The target is a DUF3168 domain-containing protein from Streptosporangiaceae, possibly represented by a single domain. Its site comprises strands bearing aromatic and polar residues, together with neighbouring loops rich in acidic ones.

Target: MTPLPSRPLVDALLASWRAAVPDTLKIHDAQASPDAEPPYAVAYFDTGMKSGFHRDLTNDGPNELRYQITSVGATRDQAAWVADKMAAAVLGTVATVSGRRVWPAIEEGSQPVRREDDGTALFFATAQYLTRSDPT

Starting antibody Fv: VH: EVQLVESGGGLVQPGGSLRLSCATSGYTFGFTSLHWMRQAPGKGLEWVAGIRLDKGKTSYADSVKGRFTISVDKSKNTLYLQMNSLRAEDTAVYYCARHILFPIIFGSRDYGVWGQGTLVTVSS VL: DIQMTQSPSSLSASVGDRVTITCRASQDIEDSLNWYQQKPGKAPKLLIYYADTLQSGVPSRFSGSGSGTDYTLTISSLQPEDFATYYCQQSGSLPLTFGAGTKVEIK

This is the structural model for those sequences.
């Protein structure tokens, strides 16, 4: 099975989520500039890191996109609020990509709010998701 | 794979200056923090300075505050430590280290990586 | 500043032994604790972060535990390559601070 390019799906997911959350909640691609003020979310997409590790997602087929959403706040409550908004956006929307059927996202795991390392006063929660797509 | 390589160590007299460099590869700067650590000969580890790349916030140990400056040149993927007014107690192997802000739970990413170190000797 | 009290300062052990190293913070660090291994002439290597999470590539014989102020590194069955000095380090507050180290030697 020939893998579909990941970038169109990534762009469509980000657009779909940004439309579904309040404008004050910025969603950053982890590859972009980090100049961020809470509240915000960071998306890390596993688009090019498949290399045959036993725990790697390469066994799930070439049209499966896994990603993590890190939800960040200046307080524990704000981080939890971001996490709720992001979960609703990710699970409650389905992206549109020309030439593809995109399936609803599946949550594969989540972690409760923790304090950020390195002595900063930021709080974060993480959740992992899978989005499948097929050519039409 | 993330790699960190320090350079710029050497012998310097008290009151002198050195600039250490840490060349980074295998990742894009972003949501990360970078640090300088040091270890005096036969002694334990000590944190010297840090920079968070999400806001460019810097921090310093009291023992170096006002004398050392941490900085990053993102276009060169290089971390620096400018050391001024050096003292004998600054003699150490200096390591650079990188931590990912907000751990990534899936995949094979390393949370924290250290370089191999560069020796700074401050002696008359 | 948060002081990190690490014990013991050294220990002698045989291959196959279970080894326990403890680290106490002077105040609650909310699991913001790292463990490092260092061999002579080499850079420290991160083993464990956030008190109990293994760094990629670290053997499962290493484990971390604890909460609040009291943390433990355990090596379940010591191997020849594990003879080294181990350091704890807190990341809960600036300045970042290290324990004094525990040297694990061949018996």

Numbering is sequential within each chain. All structures and changes in binding are computed, and none has been checked experimentally.

The first design, VH K55->R + S108->D, alters a lysine salt-bridged to target E37 and a serine without lasting contact. Predicted affinity is essentially unchanged, so the starting Fv remains the template, the best design so far and the base for further mutations. Arginine keeps the bridge and aspartate finds no partner, which probably explains the tie.

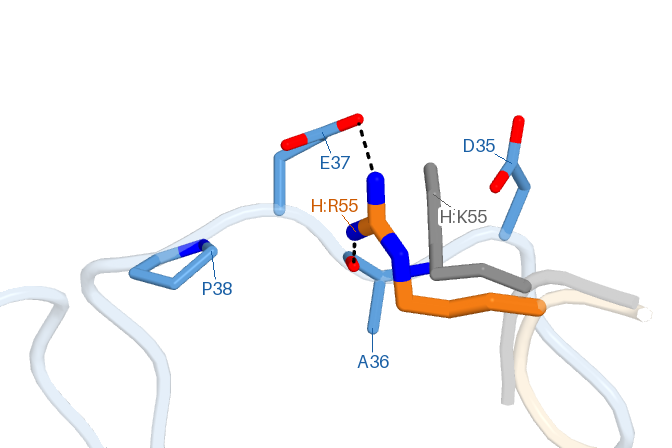
VH K55->R beside target D35, A36, E37 and P38, with the old side chain gray, the new one orange and the target blue. Throughout, dashed lines are the polar contacts of just the one model drawn; the text follows the consensus of the predictions, so the two can differ.

VH D54->Y + I105->P changes a residue that grazes target P34, D35, A36 and Y40, and one that rests against target Q111 and Q128 while its backbone hydrogen-bonds to Q68. The pair is strongly disfavored by the calculation, and no reliable binding geometry emerges. Proline lacks an amide hydrogen and may disrupt that bond, although the tyrosine could also be responsible.

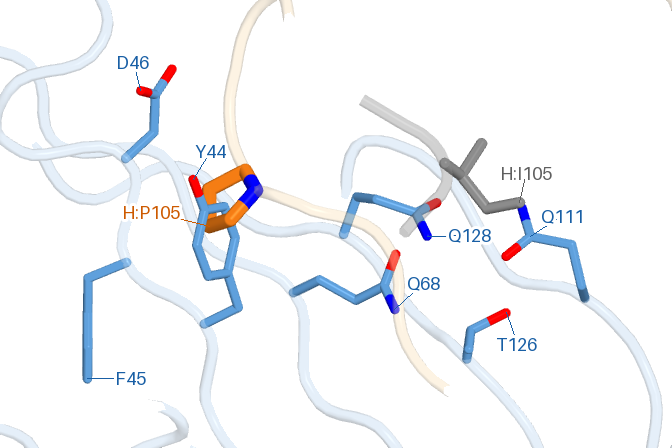
VH I105->P laid onto the template pose, near target Q68, Q111 and Q128.

VH S33->P replaces a CDR-H1 serine that only brushes target D118. Predicted affinity falls sharply, and the Fv cannot be placed with confidence. With so little contact at stake, backbone distortion is the likelier cause.

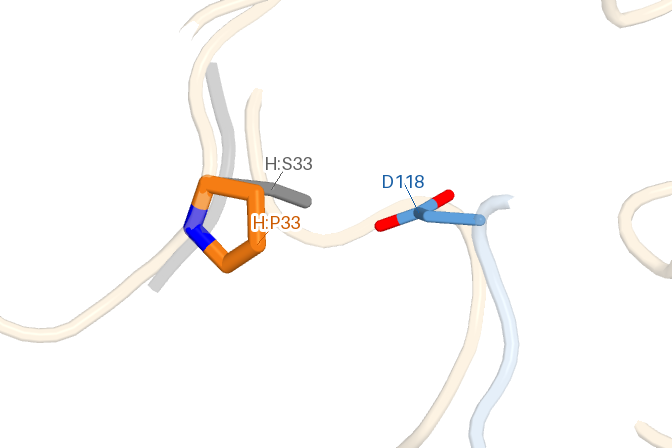
VH S33->P laid onto the template pose, beside target D118.

VH L53->G removes a CDR-H2 side chain with no persistent target contact. This is predicted to destabilize the complex greatly, leaving its arrangement uncertain. Contacts offer no explanation, but leucine may support the loop's shape.

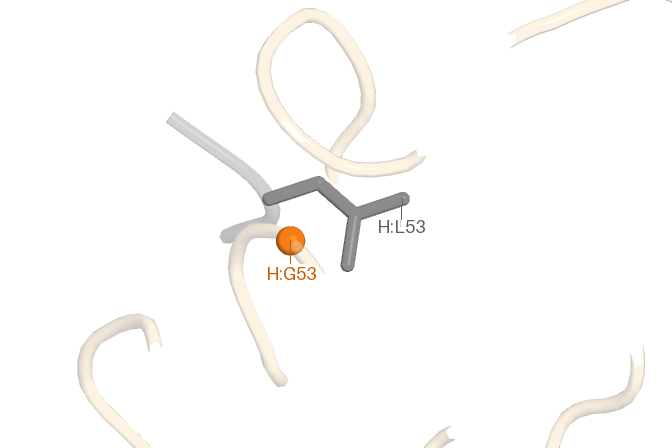
VH L53->G laid onto the template pose, with no target residue close enough to draw.

VH F31->D + F106->P replaces two rings, the first lying against target H28, P34, A36, Y40 and V42, the second against target D46, Y67, Q68 and Q128. The design underperforms severely in silico and has no dependable pose. Lost aromatic packing is a plausible cause, though the two effects cannot be separated.

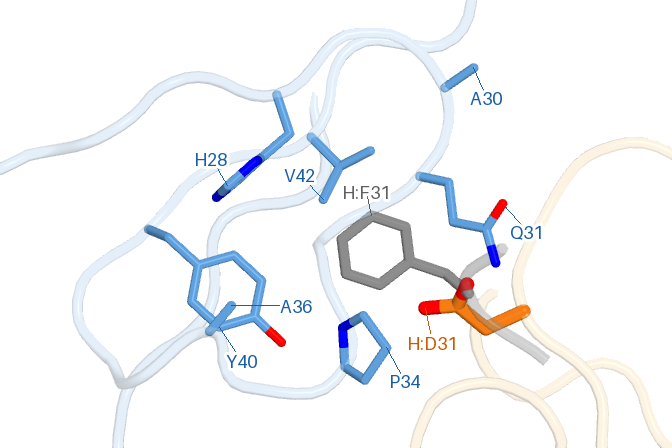
VH F31->D among target H28, P34, A36, Y40 and V42.

VH L53->D puts a charge in place of the noncontacting leucine. The mutation is expected to reduce affinity. Aspartate also makes no steady contact, but the pose shifts and VH F31 loses target H28, P34 and A36. As with glycine, this suggests that leucine helps position the binding loops.

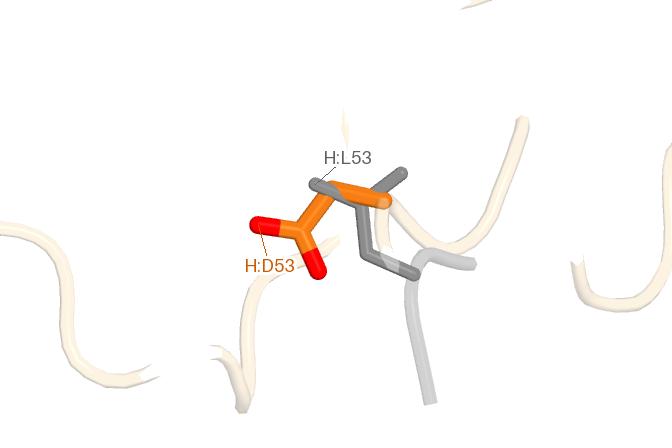
VH L53->D, with the old binder laid onto the new pose and no target residue in drawing range.

VH F31->R + S108->W exchanges the ring in the target patch around P34 and Y40 and enlarges an unengaged serine. Predicted affinity falls. In a shifted pose, arginine bridges to target E116 and touches L122, while tryptophan meets target Y44, F45 and D46. VL gains polar contacts, but VH K55 loses its salt bridge. The new interactions apparently fail to compensate for those surrendered.

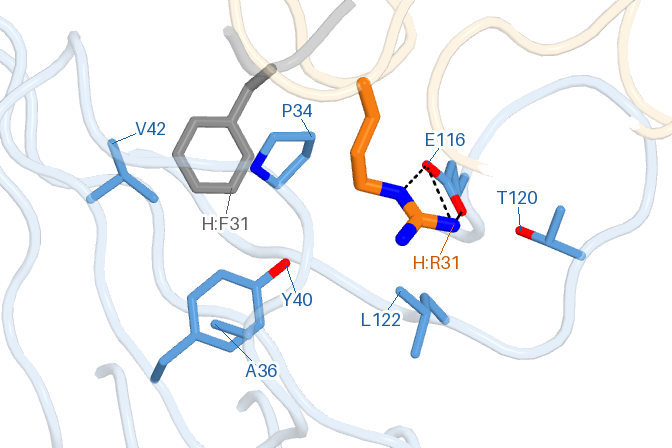
VH F31->R with target P34, Y40, E116 and L122.

VH F102->M + F106->V alters the CDR-H3 ring that contacts target T70, V72, E116 and F124, along with the ring beside target Y67 and Q68. The calculation heavily disfavors the pair and yields no trustworthy placement. Flexible methionine and short valine may be poor substitutes for flat rings, but neither is tested alone.

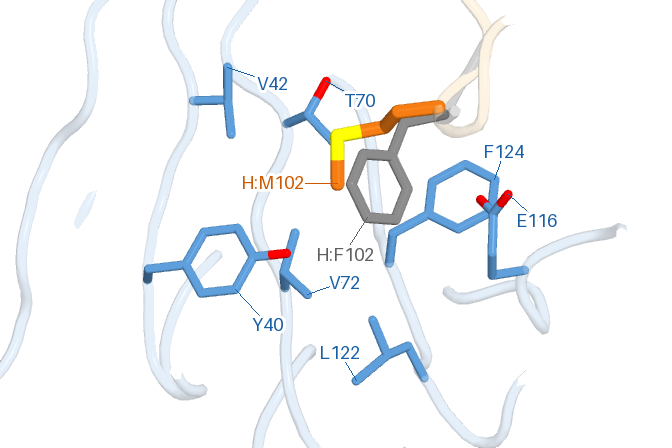
VH F102->M laid onto the template pose, near target T70, V72, E116 and F124.

VH L53->P + VL L94->I changes the noncontacting CDR-H2 leucine and a residue that skims target D118 and G119. Predicted affinity drops steeply, and the binding mode is unresolved. The earlier losses at VH L53 make proline the main suspect, without clearing isoleucine.

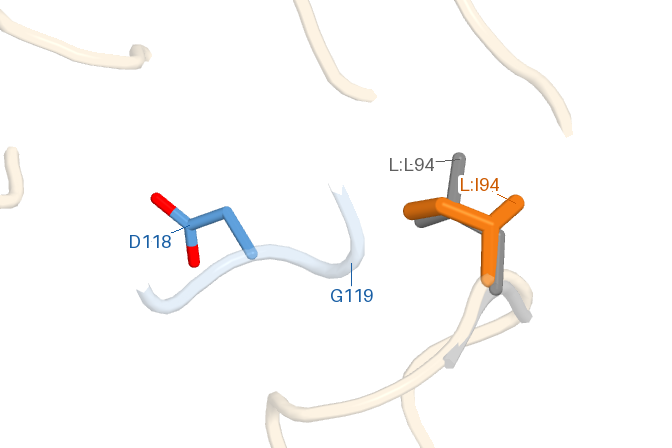
VL L94->I laid onto the template pose, beside target D118 and G119.

VH L101->N, still made on the starting Fv, replaces a residue in marginal contact with target E116 and D118. It performs about equally in silico and is not retained. Asparagine grazes target E116, and VH D54 gains a backbone hydrogen bond with target A36. This leucine's side chain seems to contribute little.

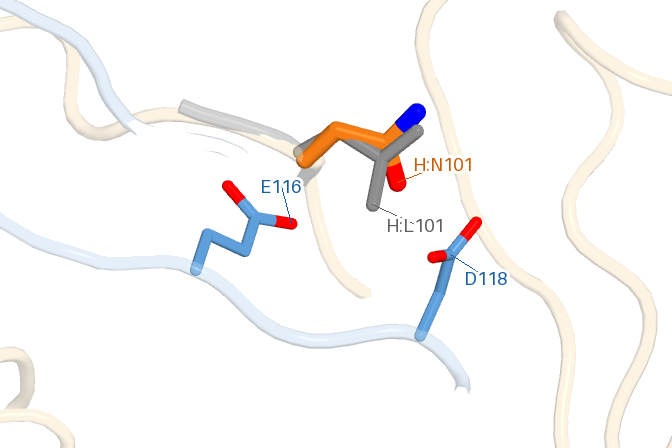
VH L101->N beside target E116 and D118.

VH H99->R + VL S32->Y replaces a histidine with no stable target partner and a serine that just reaches target D117. Predicted affinity rises, and this design becomes the template. Arginine forms salt bridges with target E116, D117 and D118, while tyrosine lies along target R115, E116 and D117 and hydrogen-bonds to the R115 backbone. Elsewhere, VH F31 and D54 gain backbone bonds, whereas VH P103 loses its bond to target Q68 and VL E30 its bridge to target R76. Charge complementarity and fuller coverage of the acidic loop may both contribute, as neither mutation is isolated.

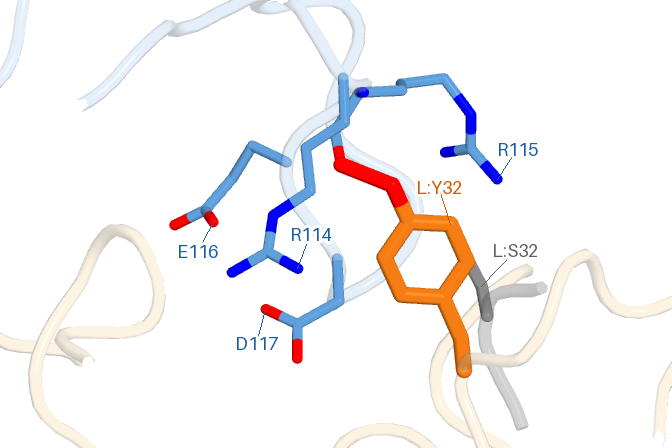
VL S32->Y with target R114, R115, E116 and D117.

VH T32->V, made on this new template, swaps hydroxyl for methyl at a position without sustained target contact. Predicted affinity holds level, and the template is kept. Valine likewise stays unengaged, consistent with a tolerated exchange of similar shapes, while VH P103 regains its bond to target Q68 and VH K55 loses packing against target E37.

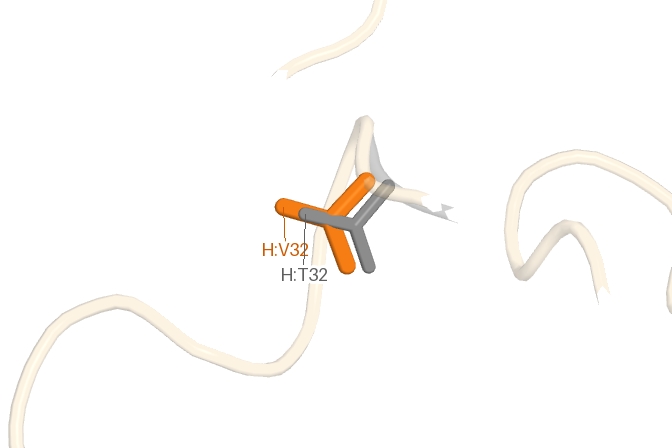
VH T32->V, with no target residue near enough to show.

VH F102->Y adds a hydroxyl to a residue that now contacts target Y40, T70, V72, E116, L122 and F124. The mutation is predicted to stabilize the complex and joins the template. Tyrosine keeps most of the packing and hydrogen-bonds to target Y40 and E116, while CDR-H2 contacts rearrange and VH P103 recovers its bond to target Q68. The pocket appears to suit a ring whose tip can engage polar neighbours.

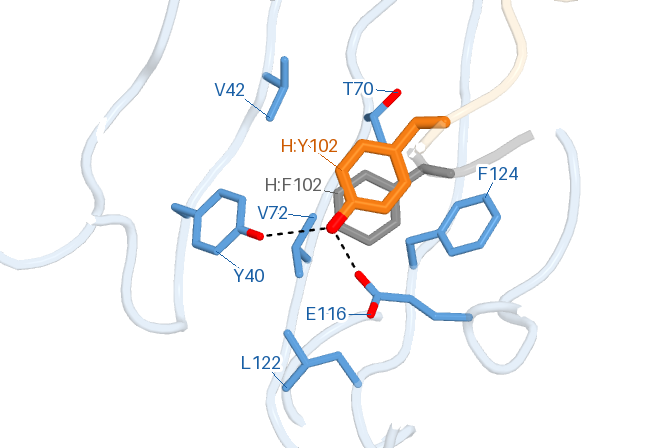
VH F102->Y among target Y40, T70, V72, E116 and F124.

VH R52->K + VL E30->P changes an arginine that bridges to target E116 and hydrogen-bonds to T120, and a glutamate now paired with target R115. The design is expected to reduce affinity greatly, and no credible pose is found. Lysine may not reproduce arginine's bonding geometry, and proline removes a charge while constraining the backbone; either could account for the loss.

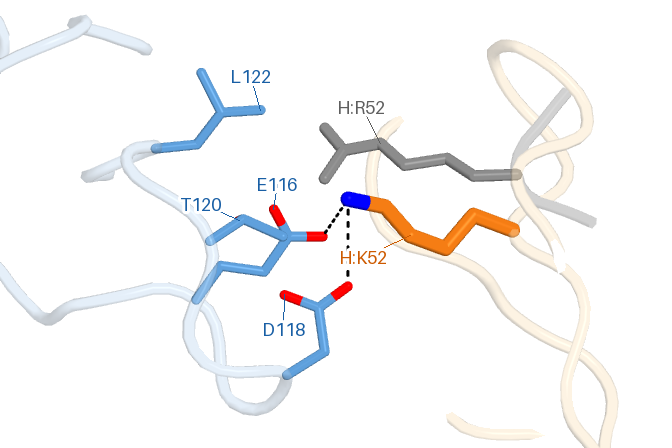
VH R52->K near target E116, D118, T120 and L122.

VH F106->W enlarges a ring lying against target Y44, D46, R66, Y67, Q68 and Q128. It underperforms the template in silico and is discarded. Tryptophan keeps these neighbours and adds a hydrogen bond to target D46, while VL L94 loses packing against target D118. The contacts do not clearly explain the decline, though extra bulk may disturb the fit.

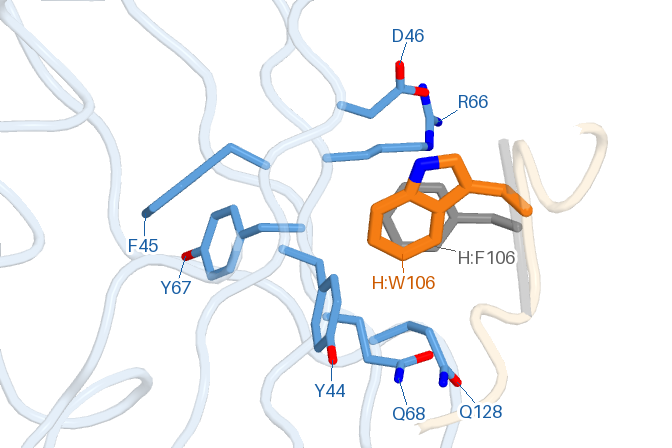
VH F106->W with target Y44, D46, R66, Y67, Q68 and Q128.

The best design overall is VH H99->R + VH F102->Y + VL S32->Y, which the calculation strongly favors over the starting Fv.

Final Fv: VH: EVQLVESGGGLVQPGGSLRLSCATSGYTFGFTSLHWMRQAPGKGLEWVAGIRLDKGKTSYADSVKGRFTISVDKSKNTLYLQMNSLRAEDTAVYYCARRILYPIIFGSRDYGVWGQGTLVTVSS VL: DIQMTQSPSSLSASVGDRVTITCRASQDIEDYLNWYQQKPGKAPKLLIYYADTLQSGVPSRFSGSGSGTDYTLTISSLQPEDFATYYCQQSGSLPLTFGAGTKVEIK

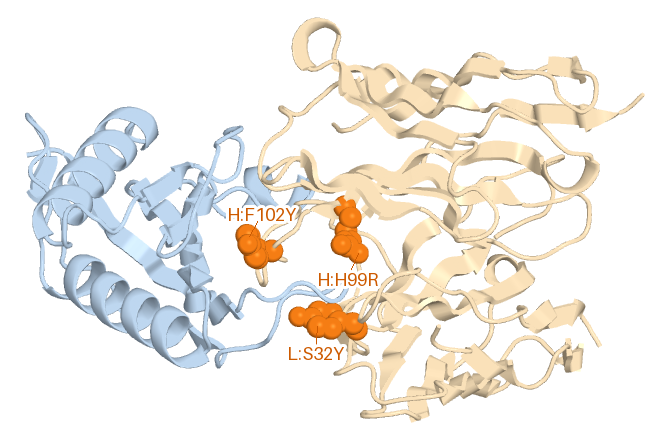
The final complex, with the target pale blue, the binder pale orange and side chains that differ from the start as orange spheres.

The predictions favor a binder that combines aromatic packing on the strands with charged and polar contacts around target R115 to T120. The packing comes from phenylalanine at VH 31 and 106 and from tyrosine at VH 102, supported by backbone bonds from VH P103 and I105 to target Q68. The loop is best met by arginine at VH 52 and 99, tyrosine at VL 32 and glutamate at VL 30, although these positions are tested only in pairs. Leucine is preferred at VH 53 despite its lack of contact. The calculations argue against new prolines in the binding loops, charged replacements for VH F31, and either smaller or larger residues at VH 106, with the caveat that much of this evidence also comes from paired mutations.